An asparagine at the end of a helix, with a tyrosine on one side and an aspartate on the other, lay at the center of a binding site on region 4 of Sigma-70 from Mycoplasmatota. The binder was an antibody Fv. All structures and binding outcomes described here were predicted by computation, and none was measured.

Target sequence: MQNKKSLENLHRYSVLFEKYKNFLTQNQRQVFELYFYNDLSYAEVAEILATTRTNAYDTVKKAISKLEKLDEKMTN

Starting design: VH: QVQLVQSGAEVKKPGASVKVSCKAFGYTSTNYFTHWVRQAPGQGLEWVGWIYPGNGRTNYAQKFQGRVTMTRDTSISTAYMELSRLRSDDTAVYYCARNHVLSIGFDIWGQGTMVTVSS VL: DIQMTQSPSSVSASVGDRVTIACRASESVGVYLNWYQQRPGKAPQLLIYAASNLASGVPSRFSGSGSGTDFTLTINSLQPEDFATYYCQQVFYYPRTFGGGTKLEIK

Modelled complex:
Amino acid sequence: MQNKKSLENLHRYSVLFEKYKNFLTQNQRQVFELYFYNDLSYAEVAEILATTRTNAYDTVKKAISKLEKLDEKMTN
Amino acid sequence: QVQLVQSGAEVKKPGASVKVSCKAFGYTSTNYFTHWVRQAPGQGLEWVGWIYPGNGRTNYAQKFQGRVTMTRDTSISTAYMELSRLRSDDTAVYYCARNHVLSIGFDIWGQGTMVTVSS
Amino acid sequence: DIQMTQSPSSVSASVGDRVTIACRASESVGVYLNWYQQRPGKAPQLLIYAASNLASGVPSRFSGSGSGTDFTLTINSLQPEDFATYYCQQVFYYPRTFGGGTKLEIK
Repeated sequence: MQNKKSLENLHRYSVLFEKYKNFLTQNQRQVFELYFYNDLSYAEVAEILATTRTNAYDTVKKAISKLEKLDEKMTN
Repeated sequence: QVQLVQSGAEVKKPGASVKVSCKAFGYTSTNYFTHWVRQAPGQGLEWVGWIYPGNGRTNYAQKFQGRVTMTRDTSISTAYMELSRLRSDDTAVYYCARNHVLSIGFDIWGQGTMVTVSS
Repeated sequence: DIQMTQSPSSVSASVGDRVTIACRASESVGVYLNWYQQRPGKAPQLLIYAASNLASGVPSRFSGSGSGTDFTLTINSLQPEDFATYYCQQVFYYPRTFGGGTKLEIK
């Protein structure tokens, strides 16, 4: 199981987010900040954004994937 | 206007407990974490913990685990911090501060509550 | 706990000067770093969040930079109201920790 909130991942994702956040949707930015910066659970994120836990999970996954793909393109 | 107003100064003896209140004005508390930070006289800032008023979840610095309890009463927009088994080195100004759930900065602070623990 | 080391611990400067304050984390904190200003007898006030973002209402003469372990706060063209103590704060690890402070005094 990959720990999205491992120390290495928190560091890497925060750097990518600050670099590329303008390419994310508003929903992706908000979910990222709630989940990573505020260390909330998917259930707590869902409550705040009036969505489902599954949607919050899926959105975190999509945001990370997009940030990583952008970094690959911009650095190569 | 947006502000945090704290309860008045307290003088306590070692071994006692203190409960400090922090009333929020002008914002919806479920959109913010409420933090407690203390400052001993002439010293720097020390984070005590946070409470999320939306569900009452807390996070305490390990140093205070077992002695601190953070609660809230959403009906009056008030957060509380209770520190038990006080000792002289707990003498400090205790601040509450908020951090928006979509950000990381503590953007509004209460005026501070002086807690003096004297022999 | 993550140690946040500020340097210098104090600095004397004149109005109009450019001042740079350093903050070093004992472990990488990414961009999870805030800066606060505290005037004597007052609560801290947020200046910079997430390393480089200026808080609402803060003059543009303040700026922040850095990521990982090394961060700076820069004040361009120092003003009389800027004489205060400045703290960095990491919000990556629990517990959240502050630097020891940098006191900025009038020369």

Numbering is sequential along each chain. Antibody residues are labelled heavy or light, and unlabelled residues belong to the target.

At the start, that asparagine, N38, lay against heavy F33 and hydrogen-bonded to the backbone of heavy V101 and heavy S103. The heavy chain also covered L34, L40 and I48 and paired with E44, while the light chain followed the helix running from L7 to E18. Both chains met Y37. Each variant was made from, and compared with, the best design so far, called the parent sequence.

After light G30L and light F92L, the binder showed a predicted loss in affinity. In the parent sequence, the glycine backbone had hydrogen-bonded to H11, and the phenylalanine had rested on L7, L10 and H11. The variant could not be placed reliably, so neither substitution could be singled out.

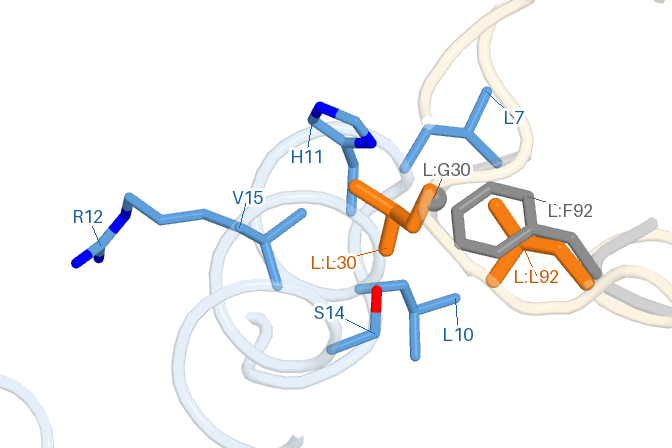
Light G30L and light F92L are overlaid on the parent pose near L7, L10 and H11, with old side chains gray, new ones orange and target residues blue. Dashes in these pictures mark polar contacts in a single prediction; only those that persist from model to model count as bonds in the text.

The model suggested that light F92D with light Y94K left affinity far lower than before. Charges replaced the rings that had met the L7 helix and D39, and no dependable binding mode emerged. The cost of stripping water from charged groups may have contributed.

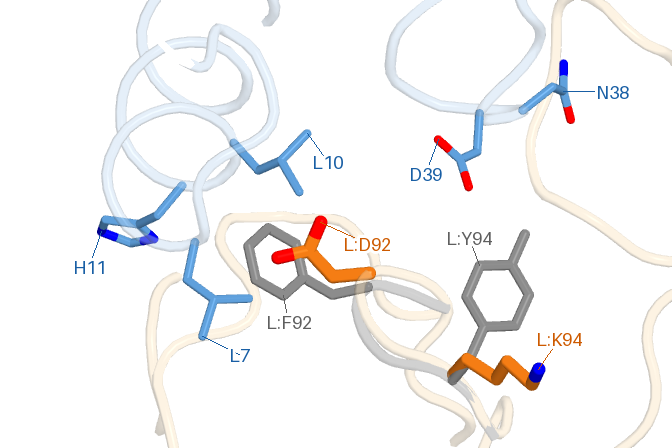
Light F92D and light Y94K are overlaid on the parent pose near L10, H11 and D39.

With heavy N99Q and light Y32R, the binder was expected to hold the target much more avidly. Glutamine, longer by a methylene, hydrogen-bonded to N38, which the asparagine had only grazed. Arginine gave up the tyrosine's contact with S14, stayed against Y37 and formed a salt bridge with E33. The pose shifted, pairing heavy R57 with D39, while heavy V101 left L34 and heavy S103 lost its bond to N38. Longer reach toward polar partners plausibly helped, although the credit could not be divided. This variant became the parent sequence.

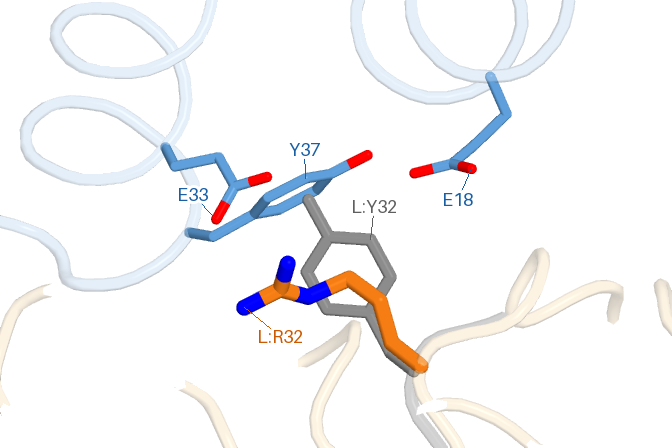
Light Y32R is shown with E18, E33 and Y37, the earlier binder overlaid on the new pose.

The computed effect of heavy Q99N with light G30Y, R32L and F92D was strongly detrimental to affinity. The substitutions removed side chains that had engaged N38, E33 and Y37, and the variant had no trustworthy pose from which to read new contacts.

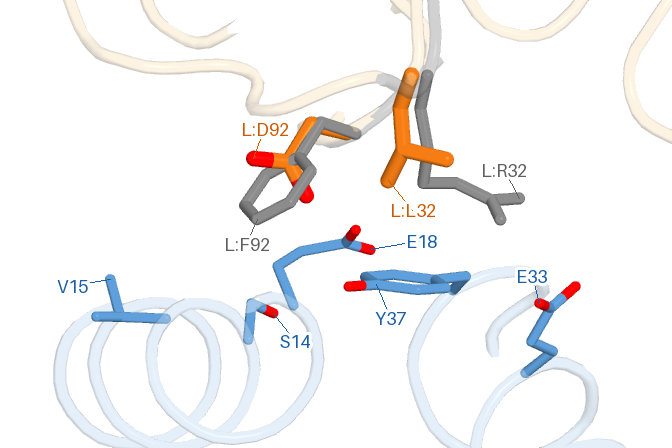
Light R32L and light F92D are overlaid on the parent pose near S14, E33 and Y37.

When heavy F33L, Y52L and S103G were tried with light G30L, binding rose, according to the model. Light L30 settled against S14 and V15, where glycine had merely brushed E18. Heavy L52 lay against E44 in place of a glancing contact with I48, heavy L33 kept N38 but released L40, and heavy position 103 made no lasting contact before or after. Heavy V101 regained L34, while the salt bridges to D39 and E33 disappeared.

Added nonpolar packing may have outweighed those lost ion pairs. Light G30L had also appeared in the first variant, which suggested that light F92L or the different surroundings had caused the earlier loss. All four substitutions passed into the parent sequence.

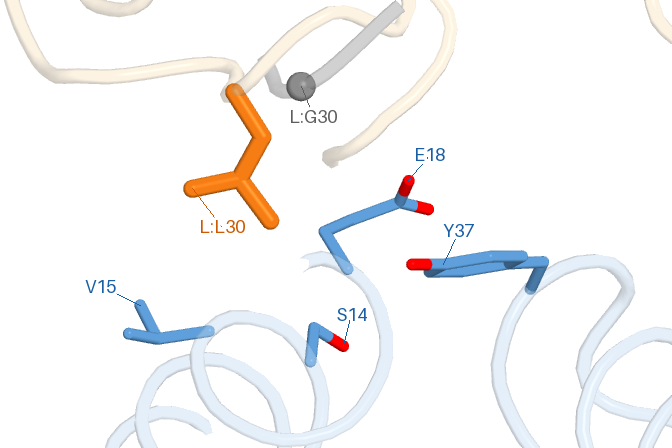
Light G30L is shown with S14, V15, E18 and Y37.

After light L30I and light R96I, predicted affinity fell far below that of the parent sequence. Light I30 retained S14 and V15 and added E18, but light I96 lost the arginine's hydrogen bond to the Y37 backbone and found no steady replacement. That missing bond was the likelier cause.

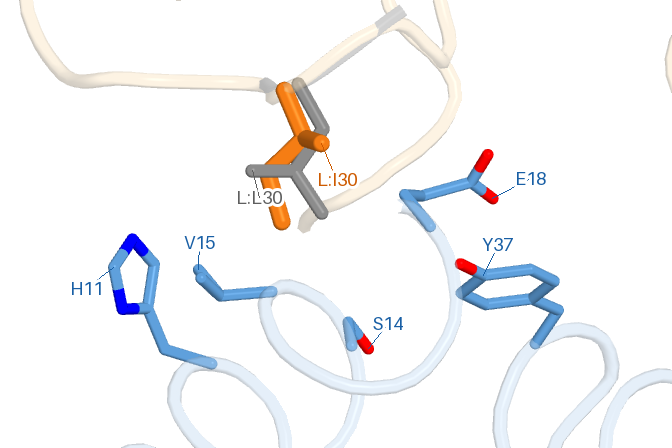
Light L30I is shown with S14, V15 and E18.

The model indicated that heavy N31Y, L52N and L102T with light Y94I left affinity much lower. In a shifted pose, heavy Y31 met E44 and I48 and hydrogen-bonded to E47, and heavy N52 bonded to D39. However, heavy T102 lost the leucine's hold on Q30 and L34, light I94 lost the tyrosine's bond to the N38 backbone, and heavy N55 no longer bonded to E44. The new polar contacts apparently did not repay those losses.

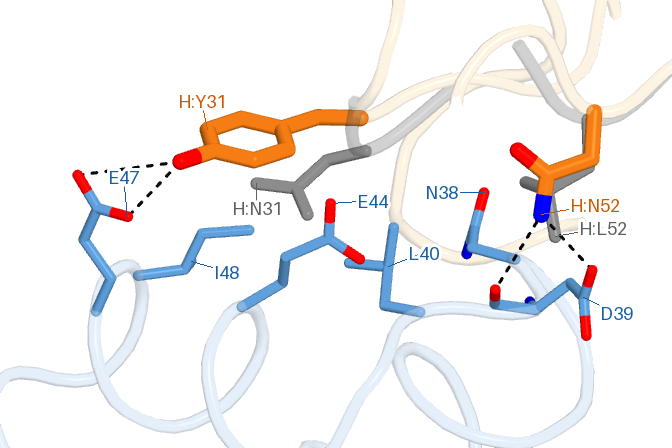
Heavy N31Y and heavy L52N are shown with D39, E44 and E47, the earlier binder overlaid on the new pose.

With heavy Q99N and light R32L, F92D and Y93F, the binder was predicted to bind far less avidly. In the parent sequence, heavy Q99 had bonded to N38, light R32 and light F92 had both lain against Y37, and light Y93 had covered L7. Where their replacements sat remained uncertain.

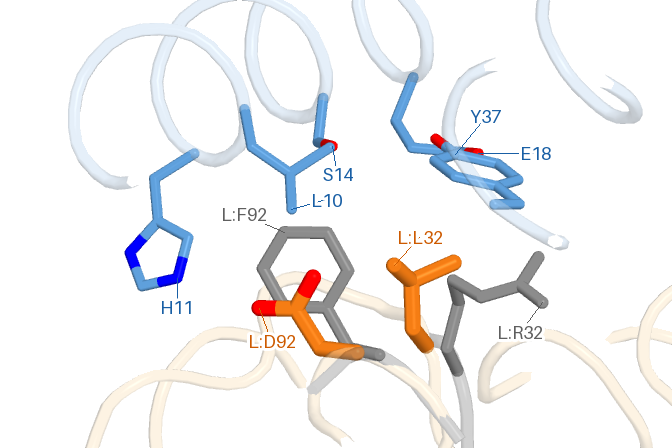
Light F92D and light R32L are shown with L10, H11, S14 and Y37.

The modelled effect on affinity of heavy V101Q and L102H with light R32V and Y94H was severely detrimental. No reliable pose was found. The two aliphatic heavy-chain residues had together covered Q30, L34 and I48, a largely nonpolar patch that polar replacements probably suited poorly, though the light-chain partners of Y37 and N38 had changed too.

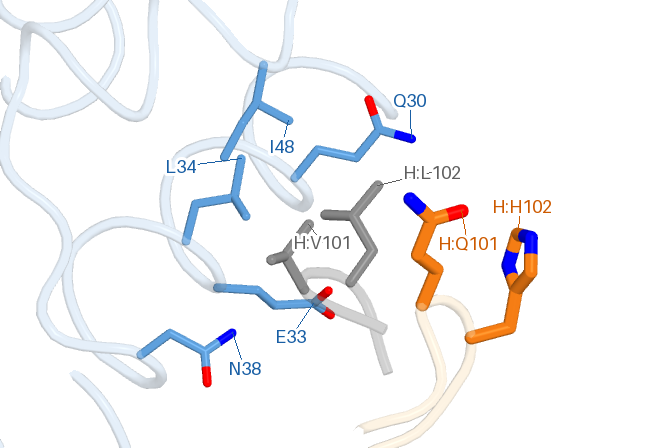
Heavy V101Q and heavy L102H are overlaid on the parent pose near Q30, L34 and I48.

When heavy L33V and heavy L52I were tried, predicted binding dropped sharply. The shorter valine left N38 and only skimmed L40 and I48, whereas isoleucine kept E44 and added L40. Lost packing on N38 may have mattered, but these modest changes did not fully explain so large a drop.

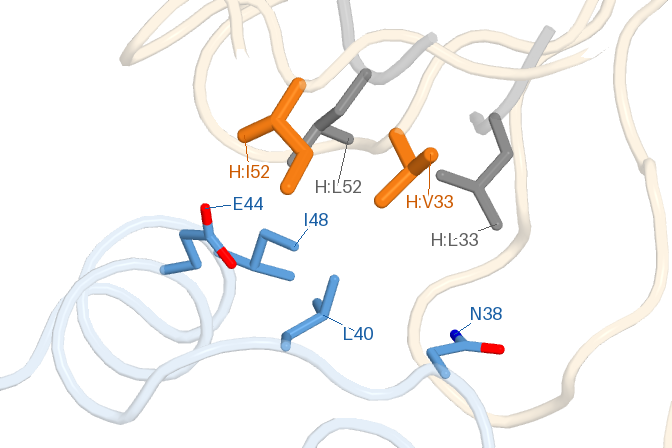
Heavy L33V and heavy L52I are shown with N38, L40, E44 and I48.

After light R32K and light Y93H, the binder showed a large loss in computed affinity. Lysine stayed on Y37 and restored the salt bridge with E33, while histidine gave up L7 and scarcely reached L10. The ion pair was evidently not enough to offset the loss of the tyrosine ring, the arginine's flat guanidinium group, or both.

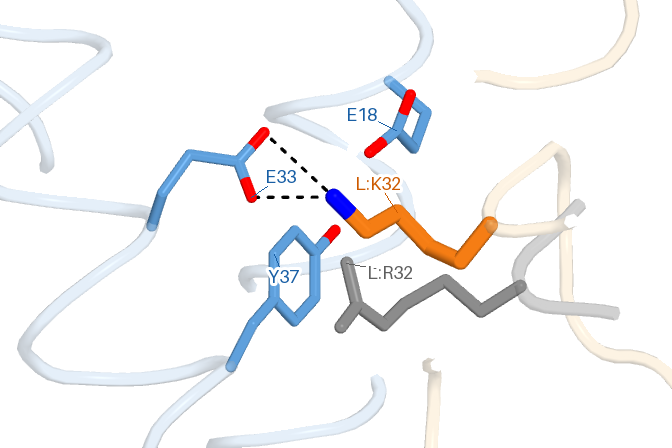
Light R32K is shown with E18, E33 and Y37.

The model suggested that heavy L33H with light L30W left affinity far lower than before. The leucines had fitted against N38 and against S14 and V15, respectively. Rigid rings may have been hard to accommodate, but there was no credible pose to confirm this.

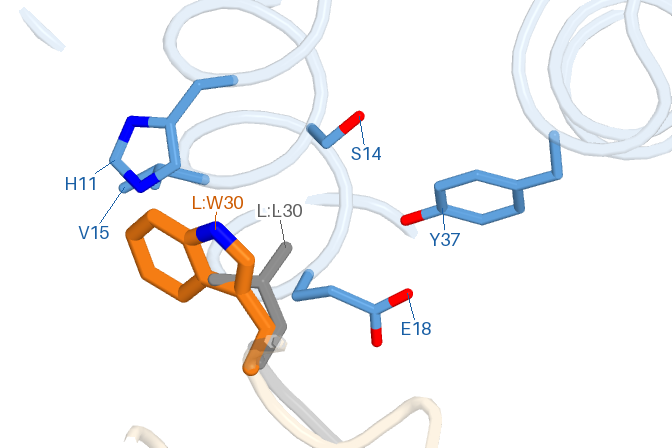
Light L30W is overlaid on the parent pose near S14, V15 and E18.

With light L30T and light F92T, much less avid binding was expected. Light T30 lost V15 and only grazed S14, and light T92 kept none of the ring's contacts with L10, H11, S14 and Y37. Threonine seemed too short to span the gap to the helix.

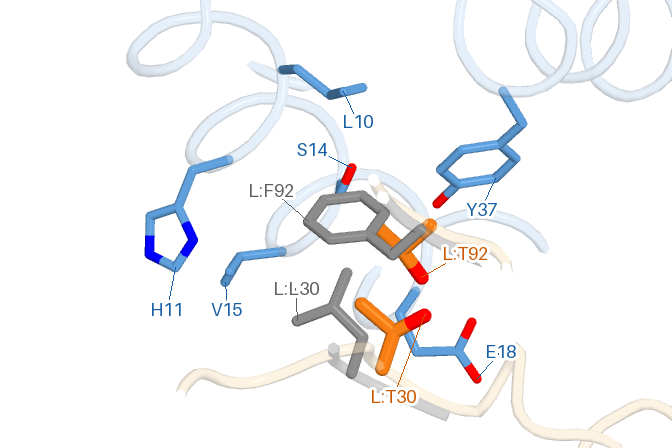
Light L30T and light F92T are shown with L10, H11, S14, V15 and Y37.

The predicted effect of heavy L33F and Q99N with light R32L and F92D was highly detrimental to affinity. Partners of both N38 and Y37 were replaced, and the complex could not be modelled with confidence. The last three substitutions had now fared badly together in three variants, without ever being separated from one another in those comparisons.

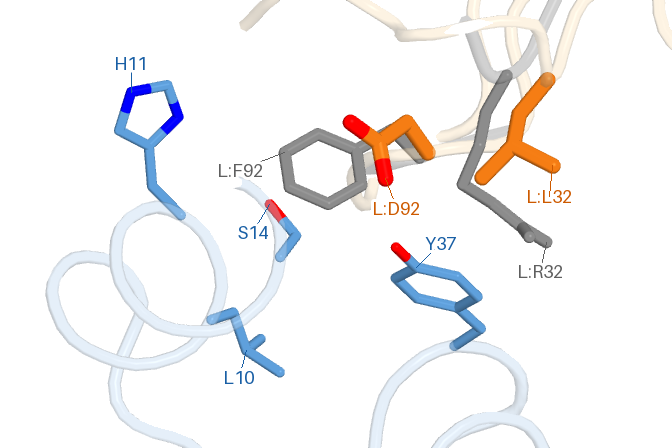
Light F92D and light R32L are shown beside L10, H11, S14 and Y37.

When heavy R57A and light S28N were tried, binding dropped in the model. Alanine still touched E44 but lost the salt bridge to it and the hydrogen bond to the D39 backbone. Heavy L52 also left E44, and heavy N55 turned to E47. A new bond from the light N28 backbone to H11 apparently did not compensate.

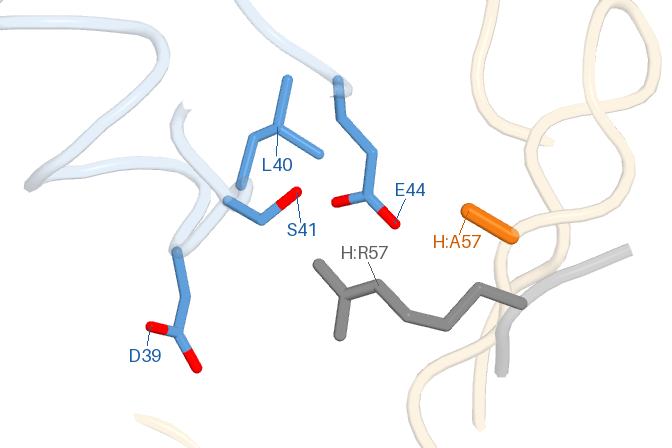
Heavy R57A is shown with D39, L40, S41 and E44.

After light V31S and light F92L, the binder suffered a large predicted loss in affinity. Light position 31 remained marginal at E18, whereas light L92 kept Y37 but lost L10, H11 and S14. Neighboring residues gained contacts, including the salt bridge from light R32 to E33, so the missing ring was the most plausible cause.

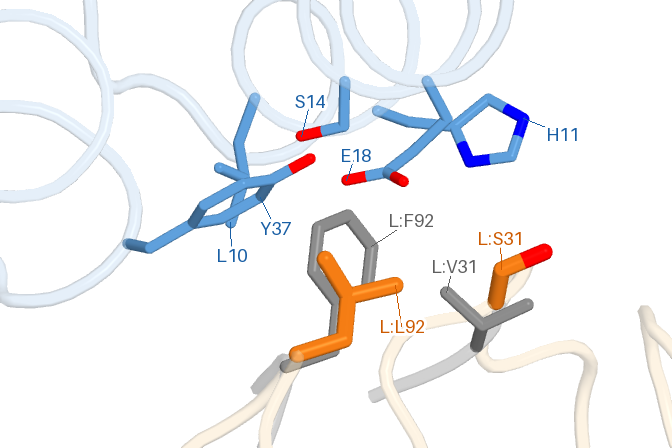
Light F92L and light V31S are shown with L10, H11, S14, E18 and Y37.

The model indicated that heavy Q99N and H100N with light L30Y and Y94K left affinity much lower. Heavy N99 still bonded to N38, heavy position 100 remained without a stable partner, and light Y30 kept V15 while trading S14 for H11. Light K94 lost the bond to the N38 backbone, which made it a reasonable but unproven suspect.

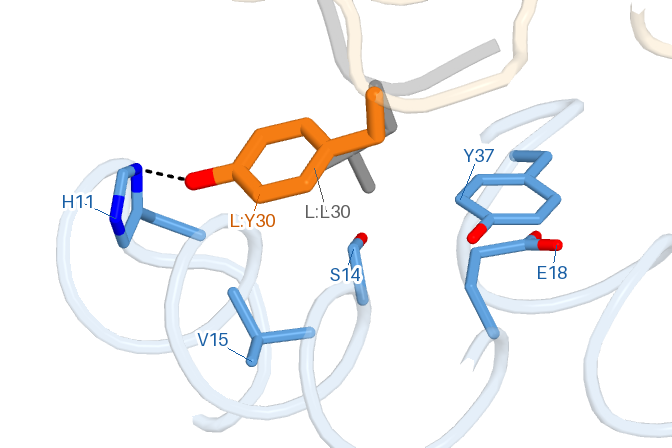
Light L30Y is shown with H11, S14 and V15.

With heavy W50F and heavy V101L, the binder was expected to bind far less avidly. The smaller ring lost L40 and hardly reached N38, although heavy L52 picked up L40. Heavy L101 kept I48 and the backbone bond to N38 but lost L34. Shape therefore seemed to matter as well as hydrophobicity.

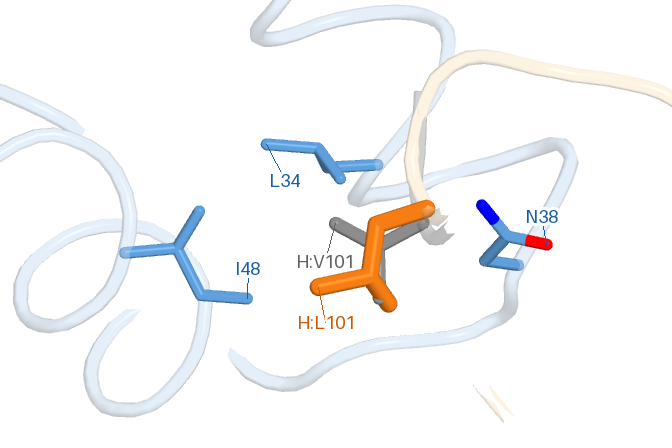
Heavy V101L is shown with L34, N38 and I48.

The best design overall was the fifth variant, which carried heavy F33L, Y52L, N99Q and S103G with light G30L and Y32R. Its interface was modelled with confidence, and its predicted binding was far better than that of the starting design.

Final design: VH: QVQLVQSGAEVKKPGASVKVSCKAFGYTSTNYLTHWVRQAPGQGLEWVGWILPGNGRTNYAQKFQGRVTMTRDTSISTAYMELSRLRSDDTAVYYCARQHVLGIGFDIWGQGTMVTVSS VL: DIQMTQSPSSVSASVGDRVTIACRASESVLVRLNWYQQRPGKAPQLLIYAASNLASGVPSRFSGSGSGTDFTLTINSLQPEDFATYYCQQVFYYPRTFGGGTKLEIK

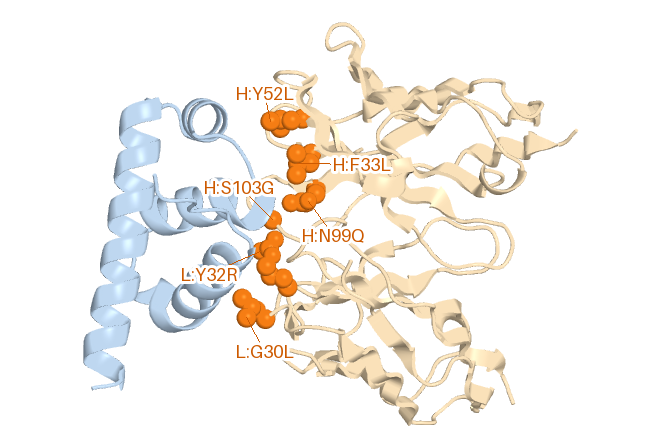
The whole final complex is shown with the target pale blue, the binder pale orange and side chains that differ from the start as orange spheres.

Taken together, the predictions favored a binder that surrounded Y37 and N38 with hydrogen bonds and close packing. Light R96 and light Y94 offered long polar side chains to the target backbone there, heavy Q99 and the heavy V101 backbone bonded to N38, and heavy L33 and light R32 lay against N38 and Y37, respectively. Along the L7 helix, the preferred residues were aromatic at light F92 and light Y93, with a leucine at light position 30. On the other flank, heavy V101, L102 and W50 supplied fitted nonpolar cover for L34, I48 and L40, while heavy R57, N55 and L52 met E44 with a positive charge, a hydrogen bond and packing.

The predictions disfavored smaller or charged residues at light position 92, polar residues over L34, and the loss of hydrogen bonds to the target backbone. Even conservative exchanges accompanied large losses, and a salt bridge to E33 was neither required nor sufficient. Because every variant combined substitutions, these preferences for individual positions remained inferences.